How does a small protein grip a greasy patch rimmed with charges? The site on this protein adenylyltransferase from Ruminococcus combines a helix bearing aromatic and aliphatic side chains with nearby acids and a lysine-bearing loop. A binder has to cover the nonpolar surface without stranding the polar groups.

Target sequence: MPYDPTTANCYPNSAVLINKLGLRDDRTLMQAESYYSAMRLMELENGIKFENVDFDFYLSIHKYLFQDIYDWAGQIRTTNISKKGTCFCPYEFIRETGEAIFHKLKHNNYYKDVSERELPSCIAELFDSLNILHPFREGNGRTEKAFISALLKNIGYSIDFYNCDKDYLTIATIFAAQGVMDHLVDFFAENIELIGKIDR

Starting minibinder, 79 residues: MTEEERKEKIREIFREMLEIIEENPEKFDPDEVEAFREYVESGSVDKGIFTELMSGLMKRATKIPRLAQLIIDVFDLFD

Backbone model:
Amino acid sequence: MPYDPTTANCYPNSAVLINKLGLRDDRTLMQAESYYSAMRLMELENGIKFENVDFDFYLSIHKYLFQDIYDWAGQIRTTNISKKGTCFCPYEFIRETGEAIFHKLKHNNYYKDVSERELPSCIAELFDSLNILHPFREGNGRTEKAFISALLKNIGYSIDFYNCDKDYLTIATIFAAQGVMDHLVDFFAENIELIGKIDR
Amino acid sequence: MTEEERKEKIREIFREMLEIIEENPEKFDPDEVEAFREYVESGSVDKGIFTELMSGLMKRATKIPRLAQLIIDVFDLFD
């Protein structure tokens, strides 16, 4: 089973993903993707209702962020992919695994009762689980960050992924996928901030 | 690329990492550097051992941009 058909969903003889804007240059596509997804993220942050949160809610975040760019926004991929030494969840199991992740999150009351001291470990574990799940062809990282930001806000915390040490986060995420969680836990411990409580 | 060519590329990256670490001895724990040196000199390309050794060095290593990039790059070469 190939894990990385890197030309899947690309224009012929190109590494550029087929997109709603007809862009054929990768740099131009990445700029447009960044611009439109940032605009959608700002709208999402102002209007998100953290209600009935399940795996379909997670898929809807990706749809909202990337709806201007890709016809497949919000859709589970149908090819296997890998990056940086990590083989992501086989596509046949993404639905089942994603539902299990969110069932566990719901069972744990979306971390509402988790102490400030224990929260970084919980968030790191969830972030790693979502990263390994990797449900989408592209845009997994931004969806992960948007969801984690919304989850934290729902329980009175915030995180600023824009101003964080991005190289540290990237490497910490790679190490977490290899079973070394300490650095990802440290990242969240250093970057999660208490801003206000809803019934905490 | 053959299996042996891939392994030799990994070894080249490890040697460059070690060189950078040794050029900055004040930034790293000498015992951790020695362990990493011994691993690199052994010719091993074991991802698990690399990950454990680099984990100890990671906070300082990620502050050197070239070293951070080499860490990211080598994970694309492990099987």

All structures and binding outcomes here are predictions from modelled interfaces, not measurements. The binder met the site with helices 3 and 4, and each design changed the best binder so far, called the template. Residues numbered up to 79 are the binder's, and higher ones the target's.

## Design 1: position 58

The change p.Met58Leu replaced a helix 3 methionine that touched Tyr168, Ile171, Ala172, Phe175 and His183. The binder bearing it was predicted to stick better than the starting design, and became the template. Leucine kept Ile171, Phe175 and His183, while Lys63 gained a salt bridge to Asp165. A less flexible side chain may cost less to hold in place.

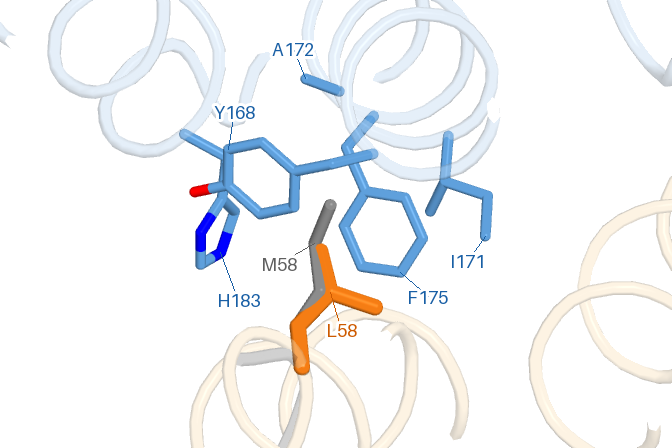
p.Met58Leu near Ile171, Phe175 and His183, with the old side chain gray, the new one orange and target residues blue. These views use one predicted model apiece and draw its polar contacts as dashes; only those that persist from model to model count as bonds in the text.

## Design 2: positions 47, 59 and 75

Before p.Lys47Leu + p.Lys59Pro + p.Phe75Met, Lys47 hydrogen-bonded to Gln178 and the Gly85 backbone, and Lys59 reached Tyr168 and Glu190. Phe75, on helix 4, lay against Lys84, Ile174, Phe175 and Gln178, its backbone bonded to Gly85. With these changes, predicted binding came out far weaker. Both lysines' polar links vanished, and Met75 kept only Lys84 and Ile174. Proline may also have strained helix 3.

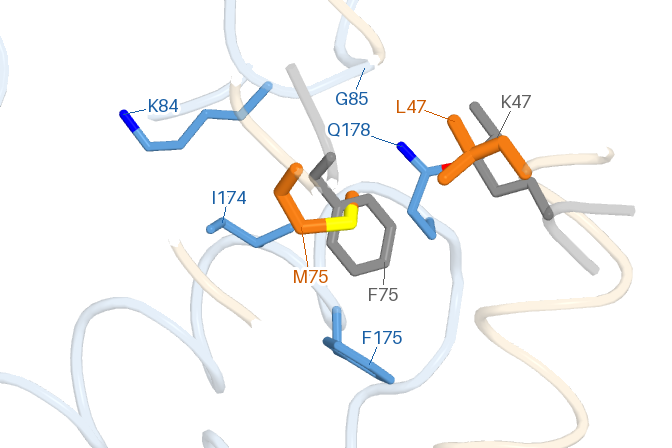
p.Phe75Met and p.Lys47Leu near Lys84, Gly85, Phe175 and Gln178.

## Design 3: positions 51, 56 and 72

In p.Thr51Val + p.Gly56Pro + p.Ile72Lys, the old threonine touched Phe175, the glycine had no steady partner, and the isoleucine met Lys84, Thr170 and Ile171. Here the changes raised predicted binding, and all three entered the template.

Val51 added Gln178 and Val180, while Pro56 stayed clear of the target. Lys72 retained Thr170 and Ile171, paired with Asp167 and bonded to Lys84 through its backbone. Lys59 gained a salt bridge to Asp186, though Asp76 lost its bond to the Lys84 backbone. Wider nonpolar cover and better charge pairing could both have helped.

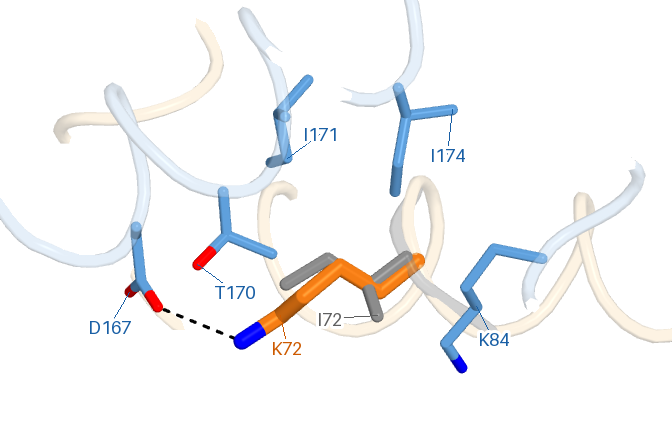
p.Ile72Lys near Lys84, Asp167, Thr170 and Ile171.

## Design 4: positions 55, 62 and 75

Next, p.Ser55Thr + p.Thr62Trp + p.Phe75Gly altered a serine hydrogen-bonded to His183, a threonine against Tyr168 and Ile171, and the ring beside Ile174 and Phe175. This variant probably bound far less strongly. It could not be placed reliably on the target. Glycine may have left a hole, and tryptophan may have crowded its neighbours.

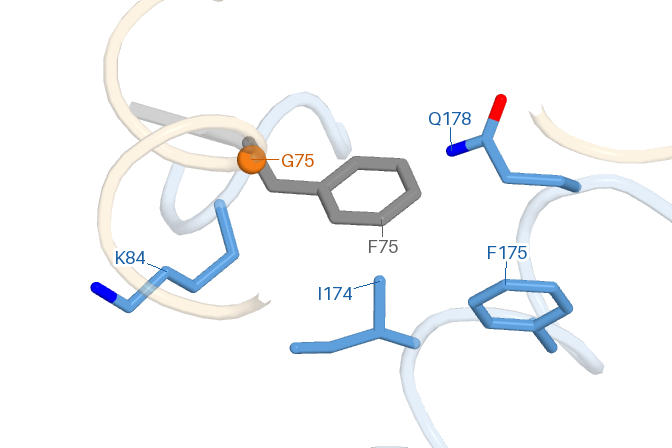
p.Phe75Gly near Ile174 and Phe175, with the variant laid onto the template's pose.

## Design 5: positions 55, 68 and 72

Consider p.Ser55Thr + p.Ala68Lys + p.Lys72Arg, where Ser55 had bonded to His183, Ala68 had touched Asp167, and Lys72 had linked Asp167, Thr170, Ile171 and Lys84. Predicted affinity fell sharply. Lys68 found a salt bridge to Asp165, but Thr55 lost the side-chain bond to His183, and Arg72 let go of Lys84 and Thr170. The extra charge pair apparently could not make up for a poorer fit.

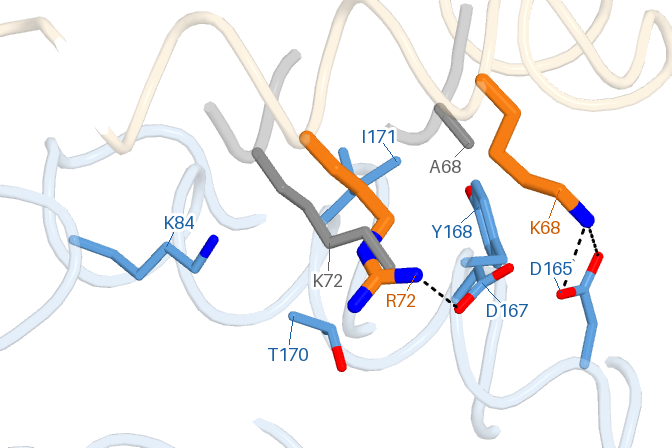
p.Lys72Arg and p.Ala68Lys near Lys84, Asp165, Asp167 and Thr170.

## Design 6: positions 54, 58 and 76

The changes p.Met54Lys + p.Leu58Tyr + p.Asp76Tyr replaced two residues resting on Phe175 and an aspartate paired with Lys84. This binder stuck far worse than the template in the model. Lys54 traded Phe175 for Val180, Tyr58 touched only Phe175, and Tyr76 had no charge to offer Lys84. Ser55 also lost His183. Charge and bulk probably disturbed the nonpolar centre.

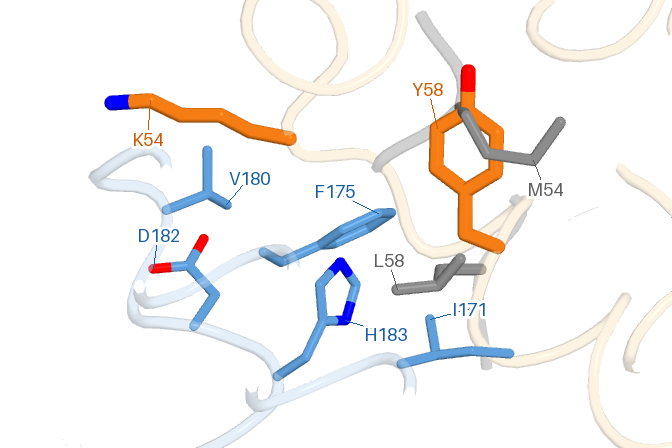
p.Leu58Tyr and p.Met54Lys near Ile171, Phe175, Val180 and His183.

## Design 7: positions 47, 75 and 76

Before p.Lys47Glu + p.Phe75Lys + p.Asp76Pro, Lys47 bonded to Gln178, while Phe75 and Asp76 held the loop at Lys84 and Gly85. Computed binding came out much weaker. Glu47 still bonded to Gln178, but Lys75 touched only Ile174 and Pro76 scarcely grazed Lys84. Losing hold of the loop was a likely cost.

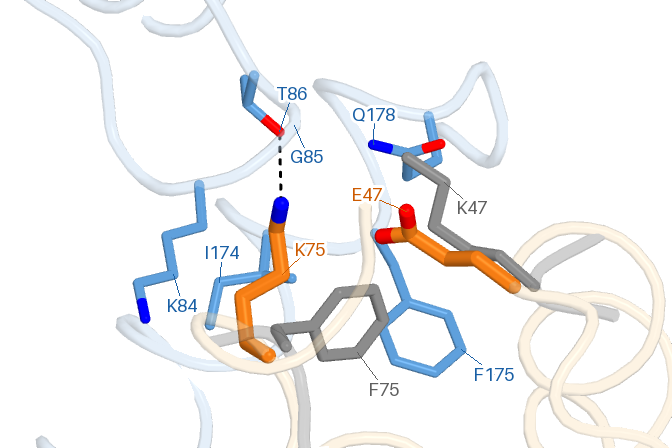
p.Phe75Lys and p.Lys47Glu near Lys84, Gly85, Ile174 and Gln178.

## Design 8: positions 54, 58 and 75

All three residues replaced in p.Met54Ile + p.Leu58Arg + p.Phe75Arg had leaned on Phe175. Here the changes greatly lowered predicted binding. No trustworthy complex emerged, plausibly because arginines are costly to bury against a nonpolar surface.

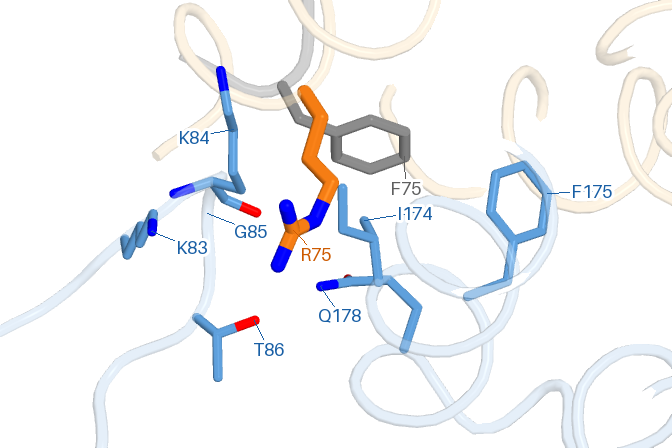
p.Phe75Arg near Lys84, Ile174 and Phe175, with the variant overlaid on the template's pose.

## Design 9: positions 7, 63 and 75

In p.Lys7Arg + p.Lys63Arg + p.Phe75Leu, Lys7 on helix 1 had no steady target contact, Lys63 paired with Asp165, and Phe75 spanned the target's helix and loop. The variant was expected to bind far less strongly. Neither arginine held the target, and Leu75 kept only Ile174. Being nonpolar was perhaps not enough without the ring's reach, though the lost salt bridge could also have mattered.

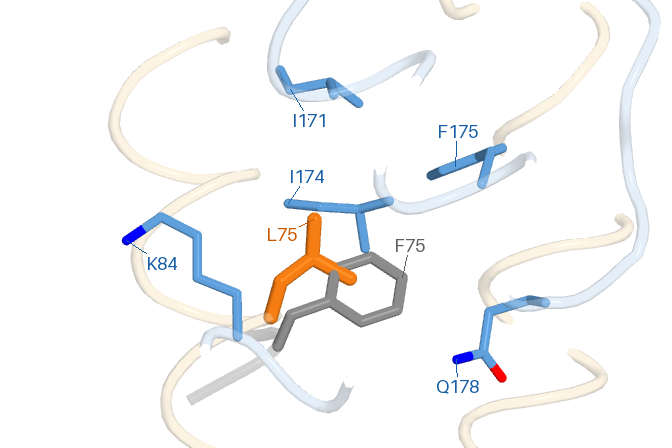
p.Phe75Leu near Lys84, Ile174, Phe175 and Gln178.

## Design 10: positions 58, 62 and 71

Take p.Leu58Tyr + p.Thr62Asp + p.Ile71Leu, at three positions that all touched Ile171. Modelled affinity dropped steeply. Tyr58 added Tyr168 and Leu71 kept Ile171, but Asp62 lost steady contact, and the Lys47 bond to Gln178 disappeared. A carboxylate probably sat poorly on this greasy surface so near the target's acids.

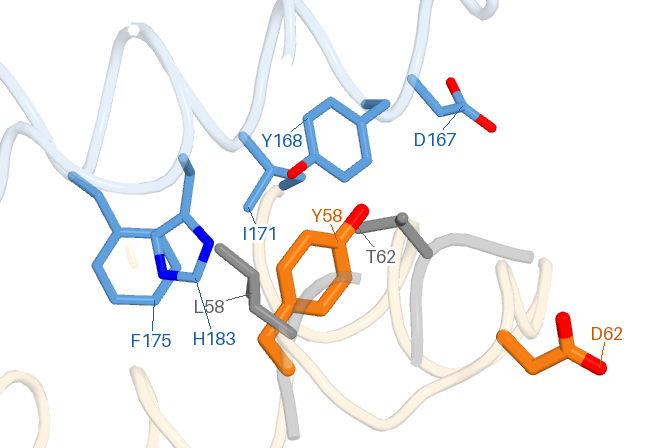
p.Leu58Tyr and p.Thr62Asp near Asp167, Tyr168, Ile171 and Phe175.

## Design 11: positions 47, 55 and 71

The set p.Lys47His + p.Ser55Ile + p.Ile71Met replaced partners of Gln178, His183 and Ile171, respectively. This binder was predicted to stick far worse. His47 kept the Gln178 bond and Met71 added Phe175, but Ile55 bonded to His183 only through its backbone. It also touched Val180, which Val51 lost. As with threonine earlier, a branched side chain may have fitted less well than serine.

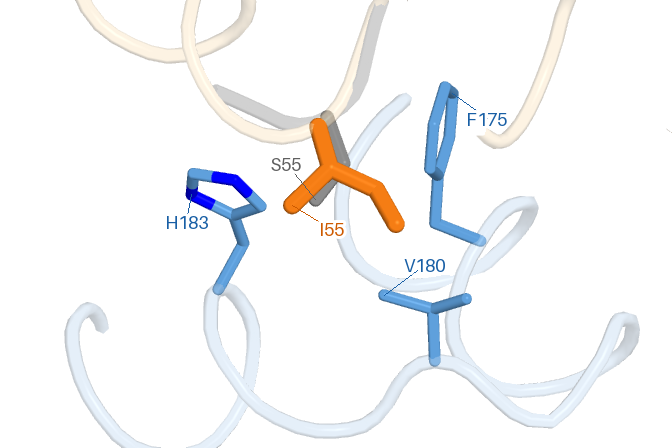
p.Ser55Ile near Phe175, Val180 and His183.

## Design 12: positions 32, 58 and 72

The changes p.Glu32Asp + p.Leu58Met + p.Lys72Ile shortened a helix 2 residue with no steady target contact and reverted two that touched Ile171. Predicted binding came out weaker. Met58 regained Tyr168 and Ala172, while Ile72 gave up the Asp167 salt bridge and the backbone bond to Lys84. As in the first design, methionine's wider reach seemed no advantage.

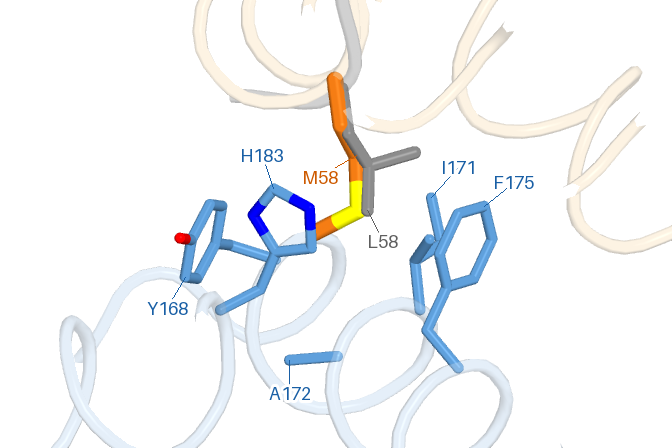
p.Leu58Met near Tyr168, Ile171, Ala172 and Phe175.

## Design 13: positions 58, 59 and 75

Before p.Leu58Tyr + p.Lys59His + p.Phe75Glu, Leu58 and Phe75 flanked Phe175, and Lys59 paired with Asp186 and Glu190. Here computed binding was greatly lowered. The model gave no dependable arrangement. Histidine is mostly uncharged, so it likely weakened the pairing, while glutamate would bring charge to a nonpolar spot.

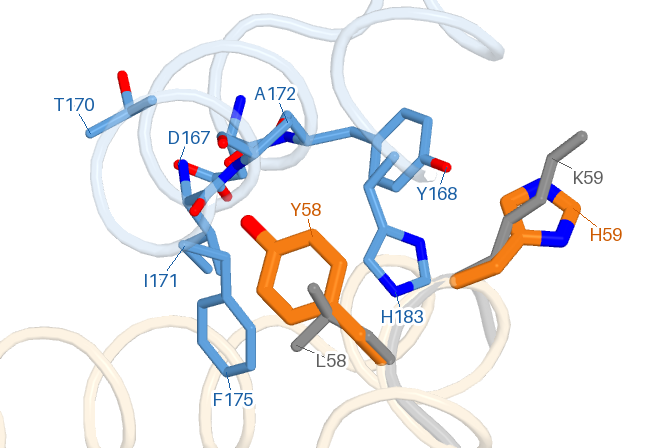
p.Leu58Tyr and p.Lys59His near Tyr168, Phe175 and His183, with the variant set onto the template's pose.

## Design 14: positions 71, 75 and 76

In p.Ile71Leu + p.Phe75Gln + p.Asp76Glu, the old residues touched Ile171, the stretch around Phe175, and Lys84, respectively. The variant probably bound much less strongly. Leu71 kept Ile171, Glu76 still paired with Lys84, and Gln75 bonded to Gly85 and Gln178. Yet Gln75 missed Phe175, and Lys47 and Lys72 lost hydrogen bonds. New polar links seemed a poor substitute for aromatic packing.

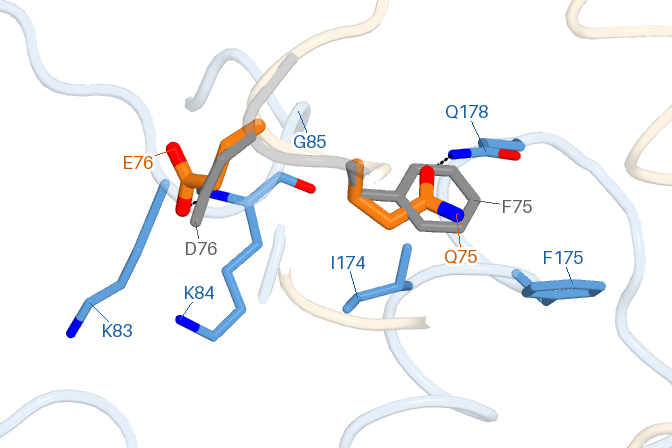
p.Phe75Gln and p.Asp76Glu near Lys84, Gly85, Phe175 and Gln178.

## Design 15: position 68

Consider p.Ala68Asn, replacing a helix 4 alanine that rested against Asp167. Relative to the template, predicted affinity was lowered. Asn68 touched the same residue, so the contacts did not explain the drop.

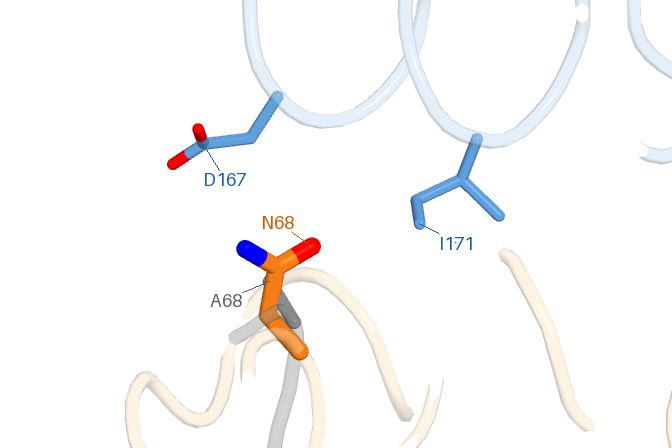
p.Ala68Asn near Asp167 and Ile171.

## What the site asks for

The best binder was design 3, carrying p.Thr51Val + p.Gly56Pro + p.Met58Leu + p.Ile72Lys. It had a confidently modelled interface and was predicted to bind far better than the start.

Final sequence: MTEEERKEKIREIFREMLEIIEENPEKFDPDEVEAFREYVESGSVDKGIFVELMSPLLKRATKIPRLAQLIKDVFDLFD

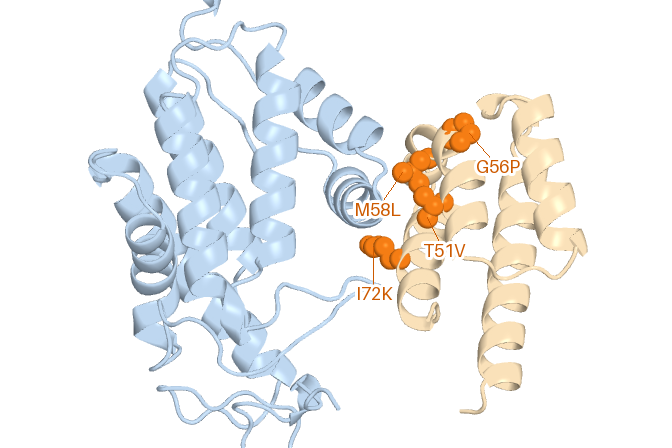
The final complex, with the target pale blue, the binder pale orange and side chains that differ from the start as orange spheres.

The predictions favor a nonpolar centre over the target's Ile171, Ile174 and Phe175, built from Val51, Met54, Leu58, Ile71 and Phe75, with Thr62 alongside. Leucine at 58 won a direct comparison with methionine. Every design lacking Phe75 fared far worse, although each carried other changes too.

Around that centre, they favor matched polar partners: Lys59 for Asp186 and Glu190, Lys63 for Asp165, Lys72 for Asp167, Asp76 for Lys84, Ser55 for His183 and Lys47 for Gln178. Position 68 did best as a small alanine. Mostly on the evidence of combined changes, they argue against charge at 54, 58, 62 or 75, tyrosine at 58, branching at 55, and loosening the hold on the Lys84 and Gly85 loop.